User: The target is a Thermococci transcription regulator, an AsnC/Lrp ligand binding domain-containing protein: MPLGIYILKTVPGKEKEVQKKLLEEFEFDEAYVVTGQFDIIAKIFVPLTRRGFEELKERIAELEGVKEVKYLEAIV
The starting antibody Fv, with its heavy (HC) and light (LC) chains each numbered sequentially: VH: QVQLVQSGAEVKKPGASVKVSCKASGYTSDNYRIHWVRQAPGQGLEWMGETYQGRNSTTYNEKFKGKATMTRDTSTSTAYMELSSLRSEDTAVYYCTIREREYFYSQYWGQGTLVTVSS VL: DIVMTQTPLSLSVTPGQPASISCRSSQSLEYFFDILLLEWYLQKPGQSPKLLIYKLFNRFSGVPDRFSGSGSGTGFTLKISRVEAEDVGVYYCFQKHGGRGTFGGGTKLEIK

Model: All structures and binding outcomes here are computed by a structure prediction model, and none is measured experimentally.

User: What does HC Tyr52Ile with LC Phe32Val/Phe33Leu do?

Model: This candidate is predicted to bind worse, so the starting design remains the parent, the design that new swaps build on. There, HC Tyr52 rests against target Asp29, LC Phe32 against target Leu48 and Leu56, and LC Phe33 against target Arg51 and Glu55. Smaller aliphatic side chains may cover these surfaces less well, but the candidate has no reliable pose to confirm that.

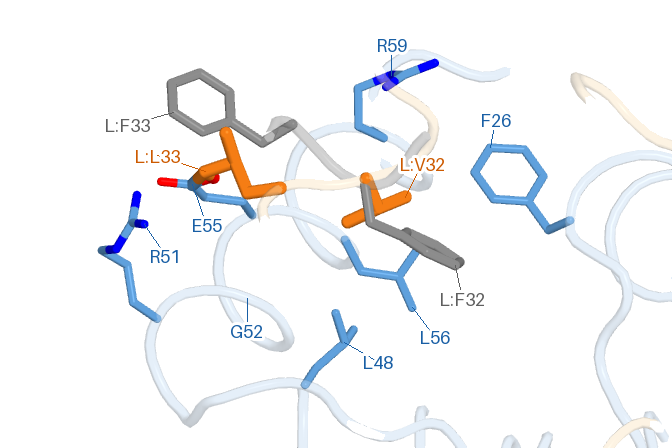
LC Phe32Val/Phe33Leu near target Leu48, Arg51, Glu55 and Leu56, with old side chains gray, new ones orange and target residues blue. In every panel, a dashed line is a polar contact in that particular model; some don't hold up in repeat predictions, and the text doesn't count them.

User: And HC Arg101Trp?

Model: It is predicted to weaken binding greatly. HC Arg101, in CDR-H3, forms a salt bridge with target Asp29, hydrogen-bonds to the backbone of target Glu27 and Phe45, and touches target Met1. Tryptophan lacks the charge and most of the hydrogen-bond donors, which probably explains why no dependable pose emerges.

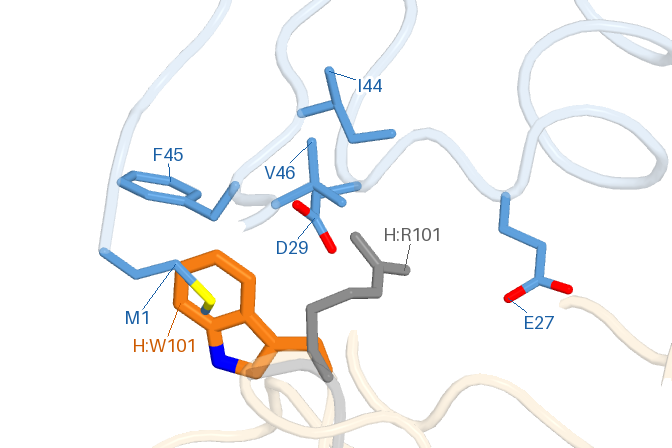
HC Arg101Trp laid onto the parent's pose, near target Glu27, Asp29 and Phe45.

User: How about HC Arg33Tyr with LC Phe33Lys/Lys96Asn?

Model: Predicted binding is sharply reduced. In the parent, HC Arg33 hydrogen-bonds to the backbone of target Glu27 while LC Lys96 pairs with its carboxylate. Removing both positive charges is a plausible cause, though the LC Phe33 ring goes too, and the candidate cannot be placed with confidence.

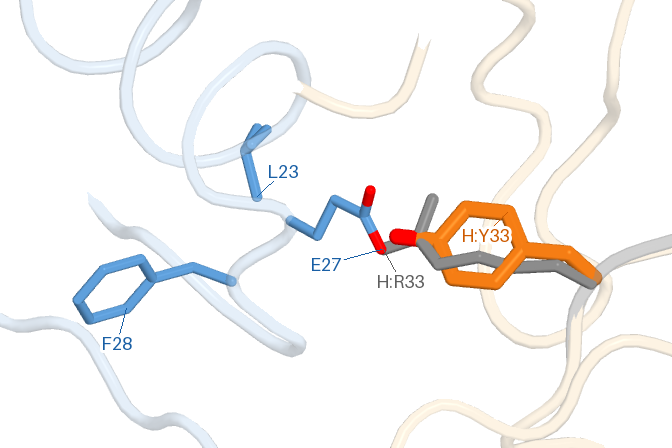
HC Arg33Tyr overlaid on the parent's pose, beside target Leu23, Glu27 and Phe28.

User: What happens with LC Gly98Trp?

Model: Predicted binding is about unchanged, and the parent stays. This CDR-L3 glycine only grazes target Glu24 and Glu25, whereas tryptophan lies against target Phe26 and Arg59. There seems to be room for a large ring, but its contacts bring no clear gain here.

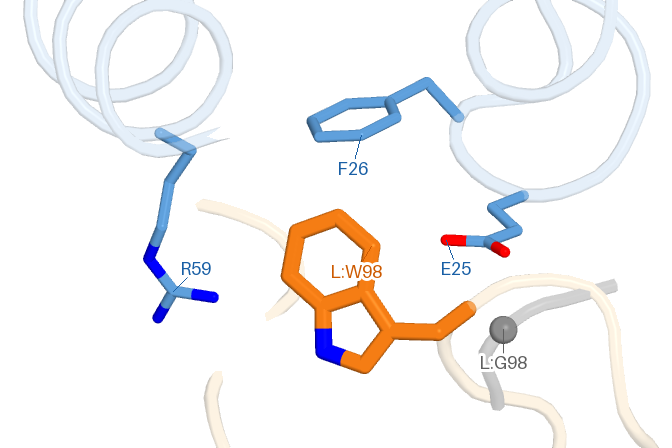
LC Gly98Trp with target Glu25, Phe26 and Arg59.

User: And HC Tyr52Trp/Ser57Thr with LC Phe32Met?

Model: These swaps are expected to neither help nor hurt, and are not kept. HC Trp52 meets target Asp29 as tyrosine does, and the faint contact of HC position 57 moves from target Glu24 to Leu23. LC Met32 trades target Leu48 and Leu56 for Phe26, perhaps an even exchange of hydrophobic contacts.

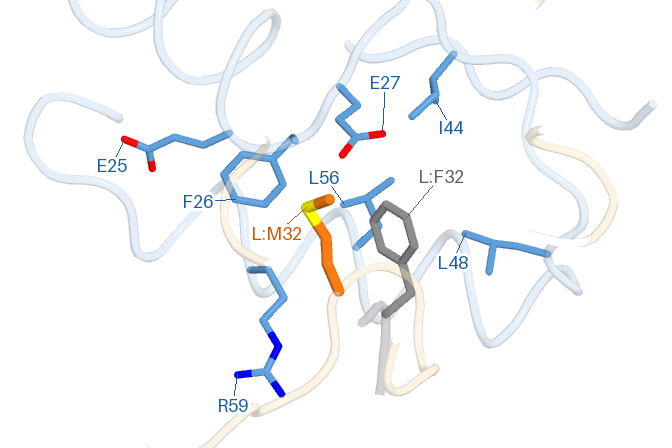
LC Phe32Met among target Phe26, Leu48 and Leu56.

User: What does LC Leu36Tyr do?

Model: The candidate is predicted to bind far worse. LC Leu36, in CDR-L1, has no consistent target contact, and the tyrosine version has no trustworthy pose, so contacts do not explain this. The larger ring might disturb the packing of the antibody's own loops.

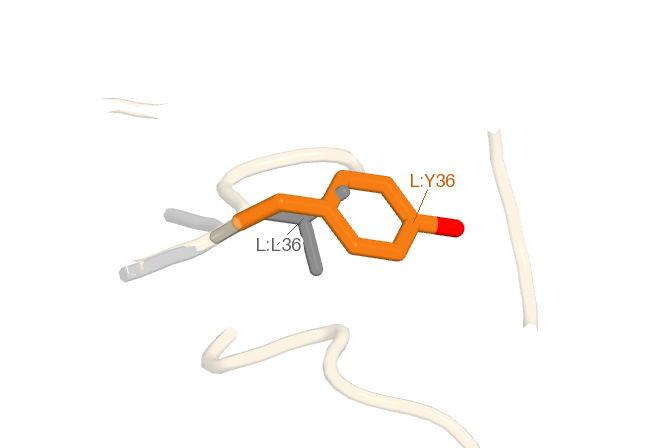
LC Leu36Tyr laid onto the parent's pose, with no target residue close enough to draw.

User: How does HC Asn31His/Thr59Ile/Phe104Arg fare?

Model: It is predicted to bind about as well as the parent, which stays. HC His31 only brushes the target, and HC Ile59 sits more closely against target Glu24. HC Arg104 gives up the ring's contact with target Val46 and Pro47 for backbone hydrogen bonds and salt bridges to target Glu27 and Asp29. Meanwhile HC Arg101 loses its own bonds to those two acids, so one arginine appears to displace the other.

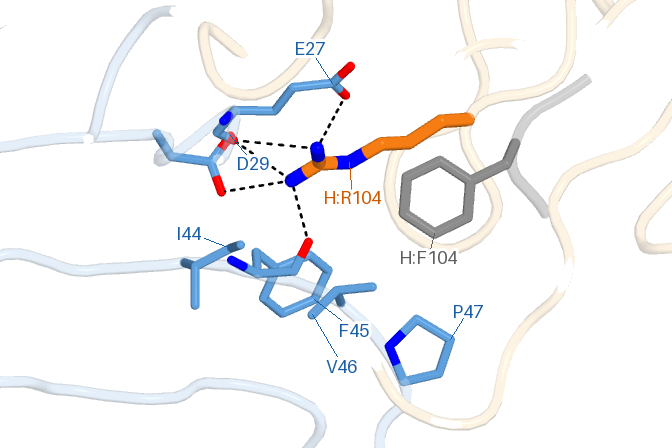
HC Phe104Arg with target Glu27, Asp29, Phe45, Val46 and Pro47.

User: What about HC Arg33Ala/Phe104Thr with LC Gly98Lys?

Model: This is expected to hurt badly. Alanine cannot reproduce the hydrogen bond from HC Arg33 to target Glu27, and threonine offers target Val46 and Pro47 much less surface than phenylalanine. With three swaps and no reliable pose, the cause is uncertain, although both candidates lacking HC Arg33 fare very poorly.

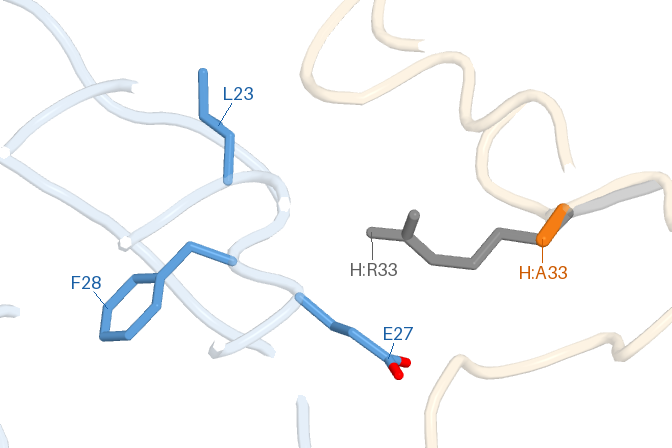
HC Arg33Ala superposed on the parent's pose, near target Leu23, Glu27 and Phe28.

User: And LC Gly99Tyr?

Model: Predicted binding is greatly reduced. LC Gly99 skims target Glu24, Glu25 and Glu27, and with tyrosine the complex is no longer confidently modelled. Unlike LC position 98, this spot may lack room for a ring, or the loop may need glycine's backbone freedom.

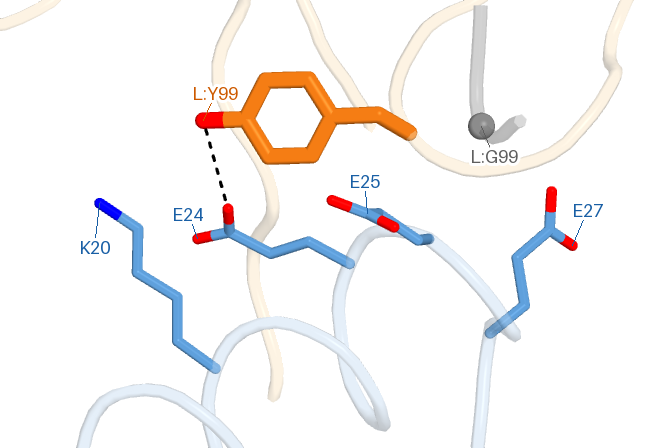
LC Gly99Tyr near target Lys20, Glu24, Glu25 and Glu27.

User: What comes of HC Arg101Leu/Glu102Val with LC Phe33Gln?

Model: The combination is predicted to weaken binding severely. Leucine cannot supply the salt bridge or hydrogen bonds of HC Arg101, a likely cause given the tryptophan result. The other swaps alter residues touching target Met1, Arg51 and Glu55, and their share is unknown, as no dependable pose forms.

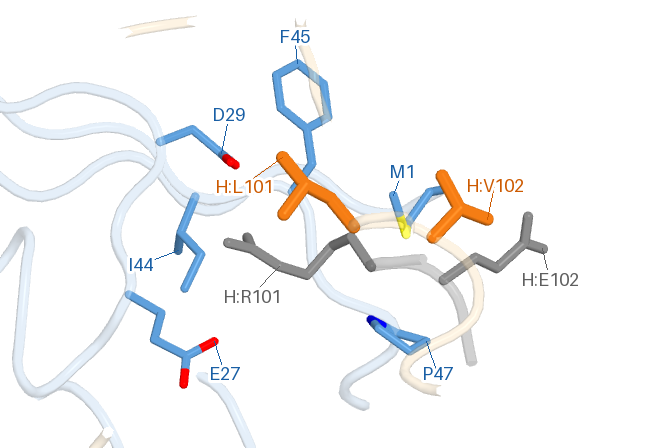
HC Arg101Leu/Glu102Val laid onto the parent's pose, near target Met1, Glu27, Asp29 and Phe45.

User: How about HC Tyr52Arg/Tyr103Glu with LC Gly98Trp?

Model: Predicted binding is improved, and this candidate becomes the parent. HC Arg52, in CDR-H2, still contacts target Asp29 and now reaches target Leu23, hydrogen-bonding to its backbone. LC Trp98 covers target Glu25, Phe26 and Arg59, while HC position 103 has no stable contact before or after. Target Glu27 also gains a salt bridge from HC Arg101 and a hydrogen bond from the LC Gly99 backbone. Arginine plausibly suits this acidic patch, and the tryptophan alone is neutral, but no single swap can be credited.

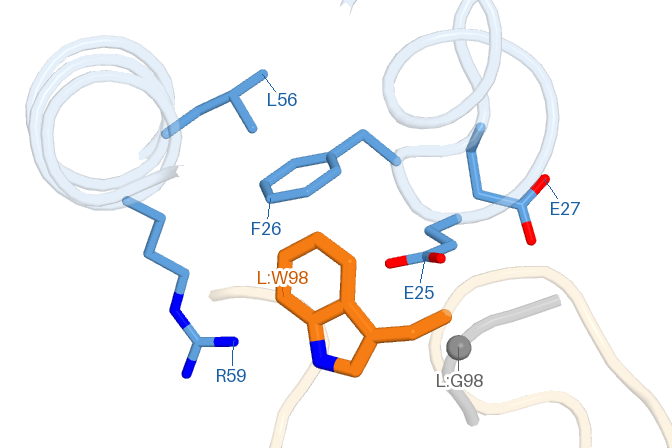
LC Gly98Trp with target Glu25, Phe26, Glu27, Leu56 and Arg59.

User: What does HC Glu102Pro do to this parent?

Model: It is expected to hurt, and is dropped. HC Glu102 touches target Met1, whereas proline meets target Pro2, Phe45 and Val46, and LC Ile35 picks up target Pro47. LC Phe33 loses target Gly52, but the contacts give no clear explanation. Proline might constrain CDR-H3 unfavorably beside HC Arg101.

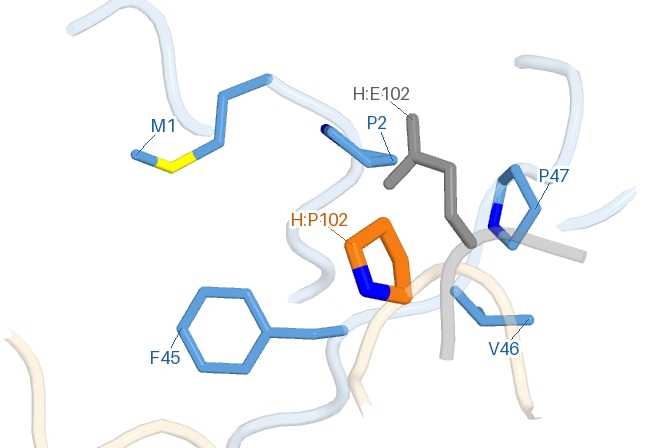
HC Glu102Pro with target Met1, Pro2, Phe45 and Val46.

User: And LC Gly99Thr?

Model: This candidate is predicted to bind worse than the parent. Threonine keeps the backbone hydrogen bond to target Glu27 and adds a bond to the backbone of target Glu24. However, HC Arg52 stops packing against target Leu23 and Asp29, and HC Thr59 loses target Glu24. Together with the tyrosine result, this suggests that a side chain here unsettles the surrounding fit.

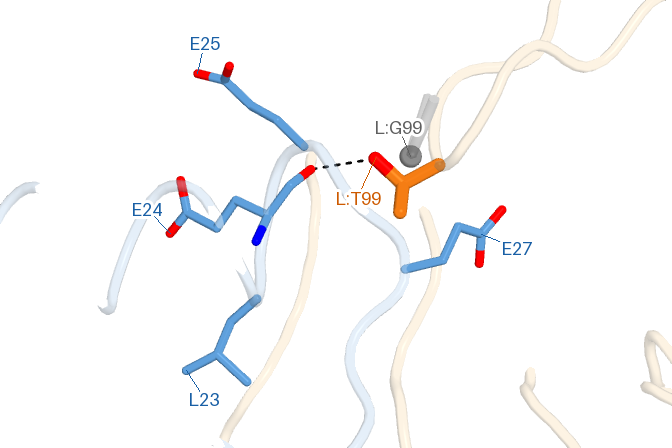
LC Gly99Thr beside target Leu23, Glu24, Glu25 and Glu27.

User: What about HC Arg52Lys/Thr59Ile/Phe104Tyr?

Model: These swaps are predicted to weaken binding, so the parent stays. HC Lys52 bonds to the backbone of target Leu23 and Phe28, shifting its packing from the former to the latter. HC Ile59 and Tyr104 keep their predecessors' partners, but HC Arg101 loses its hydrogen bond to the target Glu27 backbone. That loss may matter, though which swap causes it is unresolved.

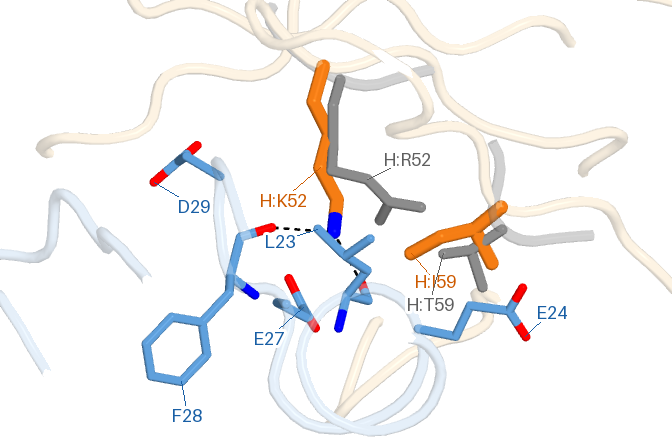
HC Arg52Lys/Thr59Ile with target Leu23, Glu24, Phe28 and Asp29.

User: How does HC Gly54Gln with LC Glu30Asp/Phe57Ser fare?

Model: It is predicted to bind better, and all three swaps pass into the new parent. HC Gln54 reaches target Glu30, where glycine makes no lasting contact. LC Asp30 preserves the salt bridge to target Arg59, and LC position 57 has no steady partner either way. The added CDR-H2 contact may contribute, but the explanation is incomplete: HC Arg33 loses a salt bridge, HC Arg101 loses a hydrogen bond, and LC Asp34 approaches the like-charged target Glu55.

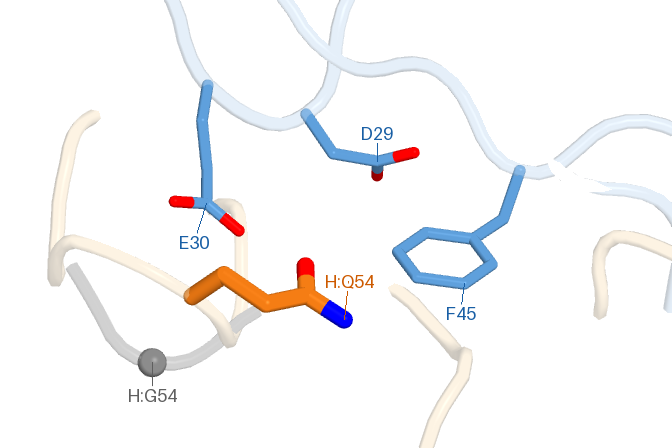
HC Gly54Gln near target Asp29, Glu30 and Phe45.

User: And HC Asp30Asn?

Model: Predicted binding is essentially unchanged, and the swap is not kept. Neither side chain at this CDR-H1 position consistently reaches the target. Elsewhere, HC Asn31 loses contact with target Phe45 and LC Asp34 moves away from target Glu55, changes that may offset each other.

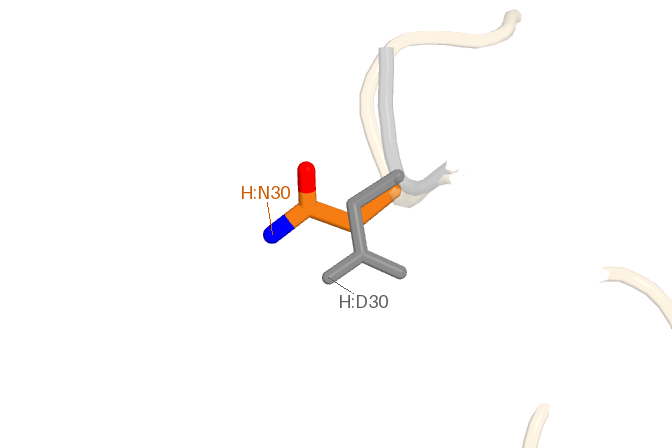
HC Asp30Asn, with no target residue near enough to draw.

User: What does HC Arg55Ile do?

Model: It is predicted to strengthen binding and is carried forward. HC Arg55 leans on target Tyr32, whereas isoleucine settles against target Leu23 and Glu30. HC Arg52 gains a hydrogen bond to the target Phe28 backbone, although HC Asn31 and Arg33 lose some packing. A compact hydrophobic side chain probably suits target Leu23 and lets CDR-H2 seat better.

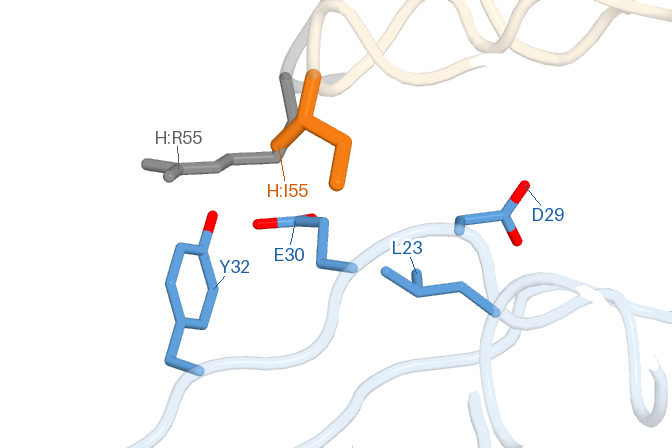
HC Arg55Ile with target Leu23, Asp29, Glu30 and Tyr32.

User: Which design is best overall?

Model: The best carries HC Tyr52Arg/Gly54Gln/Arg55Ile/Tyr103Glu and LC Glu30Asp/Phe57Ser/Gly98Trp. It is predicted to bind far better than the start, with a confidently modelled interface: VH: QVQLVQSGAEVKKPGASVKVSCKASGYTSDNYRIHWVRQAPGQGLEWMGETRQQINSTTYNEKFKGKATMTRDTSTSTAYMELSSLRSEDTAVYYCTIREREEFYSQYWGQGTLVTVSS VL: DIVMTQTPLSLSVTPGQPASISCRSSQSLDYFFDILLLEWYLQKPGQSPKLLIYKLSNRFSGVPDRFSGSGSGTGFTLKISRVEAEDVGVYYCFQKHWGRGTFGGGTKLEIK

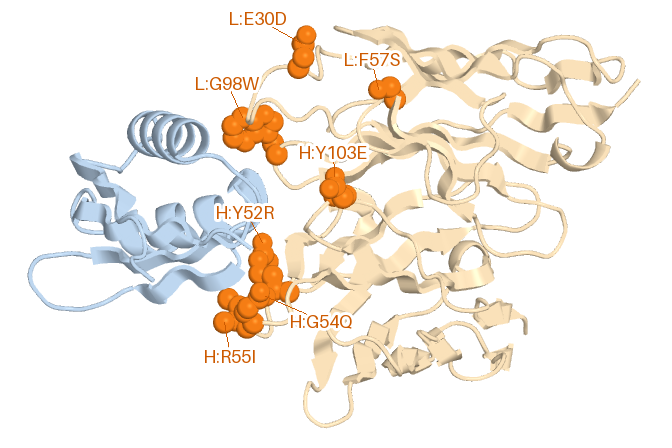
The whole final complex, with the target pale blue, the binder pale orange and side chains that differ from the start as orange spheres.

User: What does this target want from a binder?

Model: The predictions favor positively charged hydrogen-bond donors facing the acidic stretch from target Glu24 to Glu30. HC Arg101 pairs with target Glu27 and Asp29, HC Arg33 with target Asp29, LC Lys96 with target Glu27, and LC Arg100 with target Glu24. HC Arg33, Arg52 and Arg101 also bond to the target backbone. Of these, only HC Arg101 is tested by a lone swap.

Around that polar center they favor hydrophobic packing: HC Ile55 on target Leu23, HC Phe104 on target Val46 and Pro47, and LC Phe33 on target Leu48 and Leu56. LC Trp98 and HC Gln54 extend the contact surface, though their support comes only from combined swaps.

They disfavor replacing HC Arg101 with a hydrophobic residue, giving LC Gly99 a side chain, and placing proline at HC position 102 or tyrosine at LC position 36. Combinations that remove HC Arg33 or LC Phe33 also fare poorly. Extra contacts or positive charges are not enough in themselves, and are most likely to improve predicted binding when the network around target Glu27 and Asp29 stays largely intact.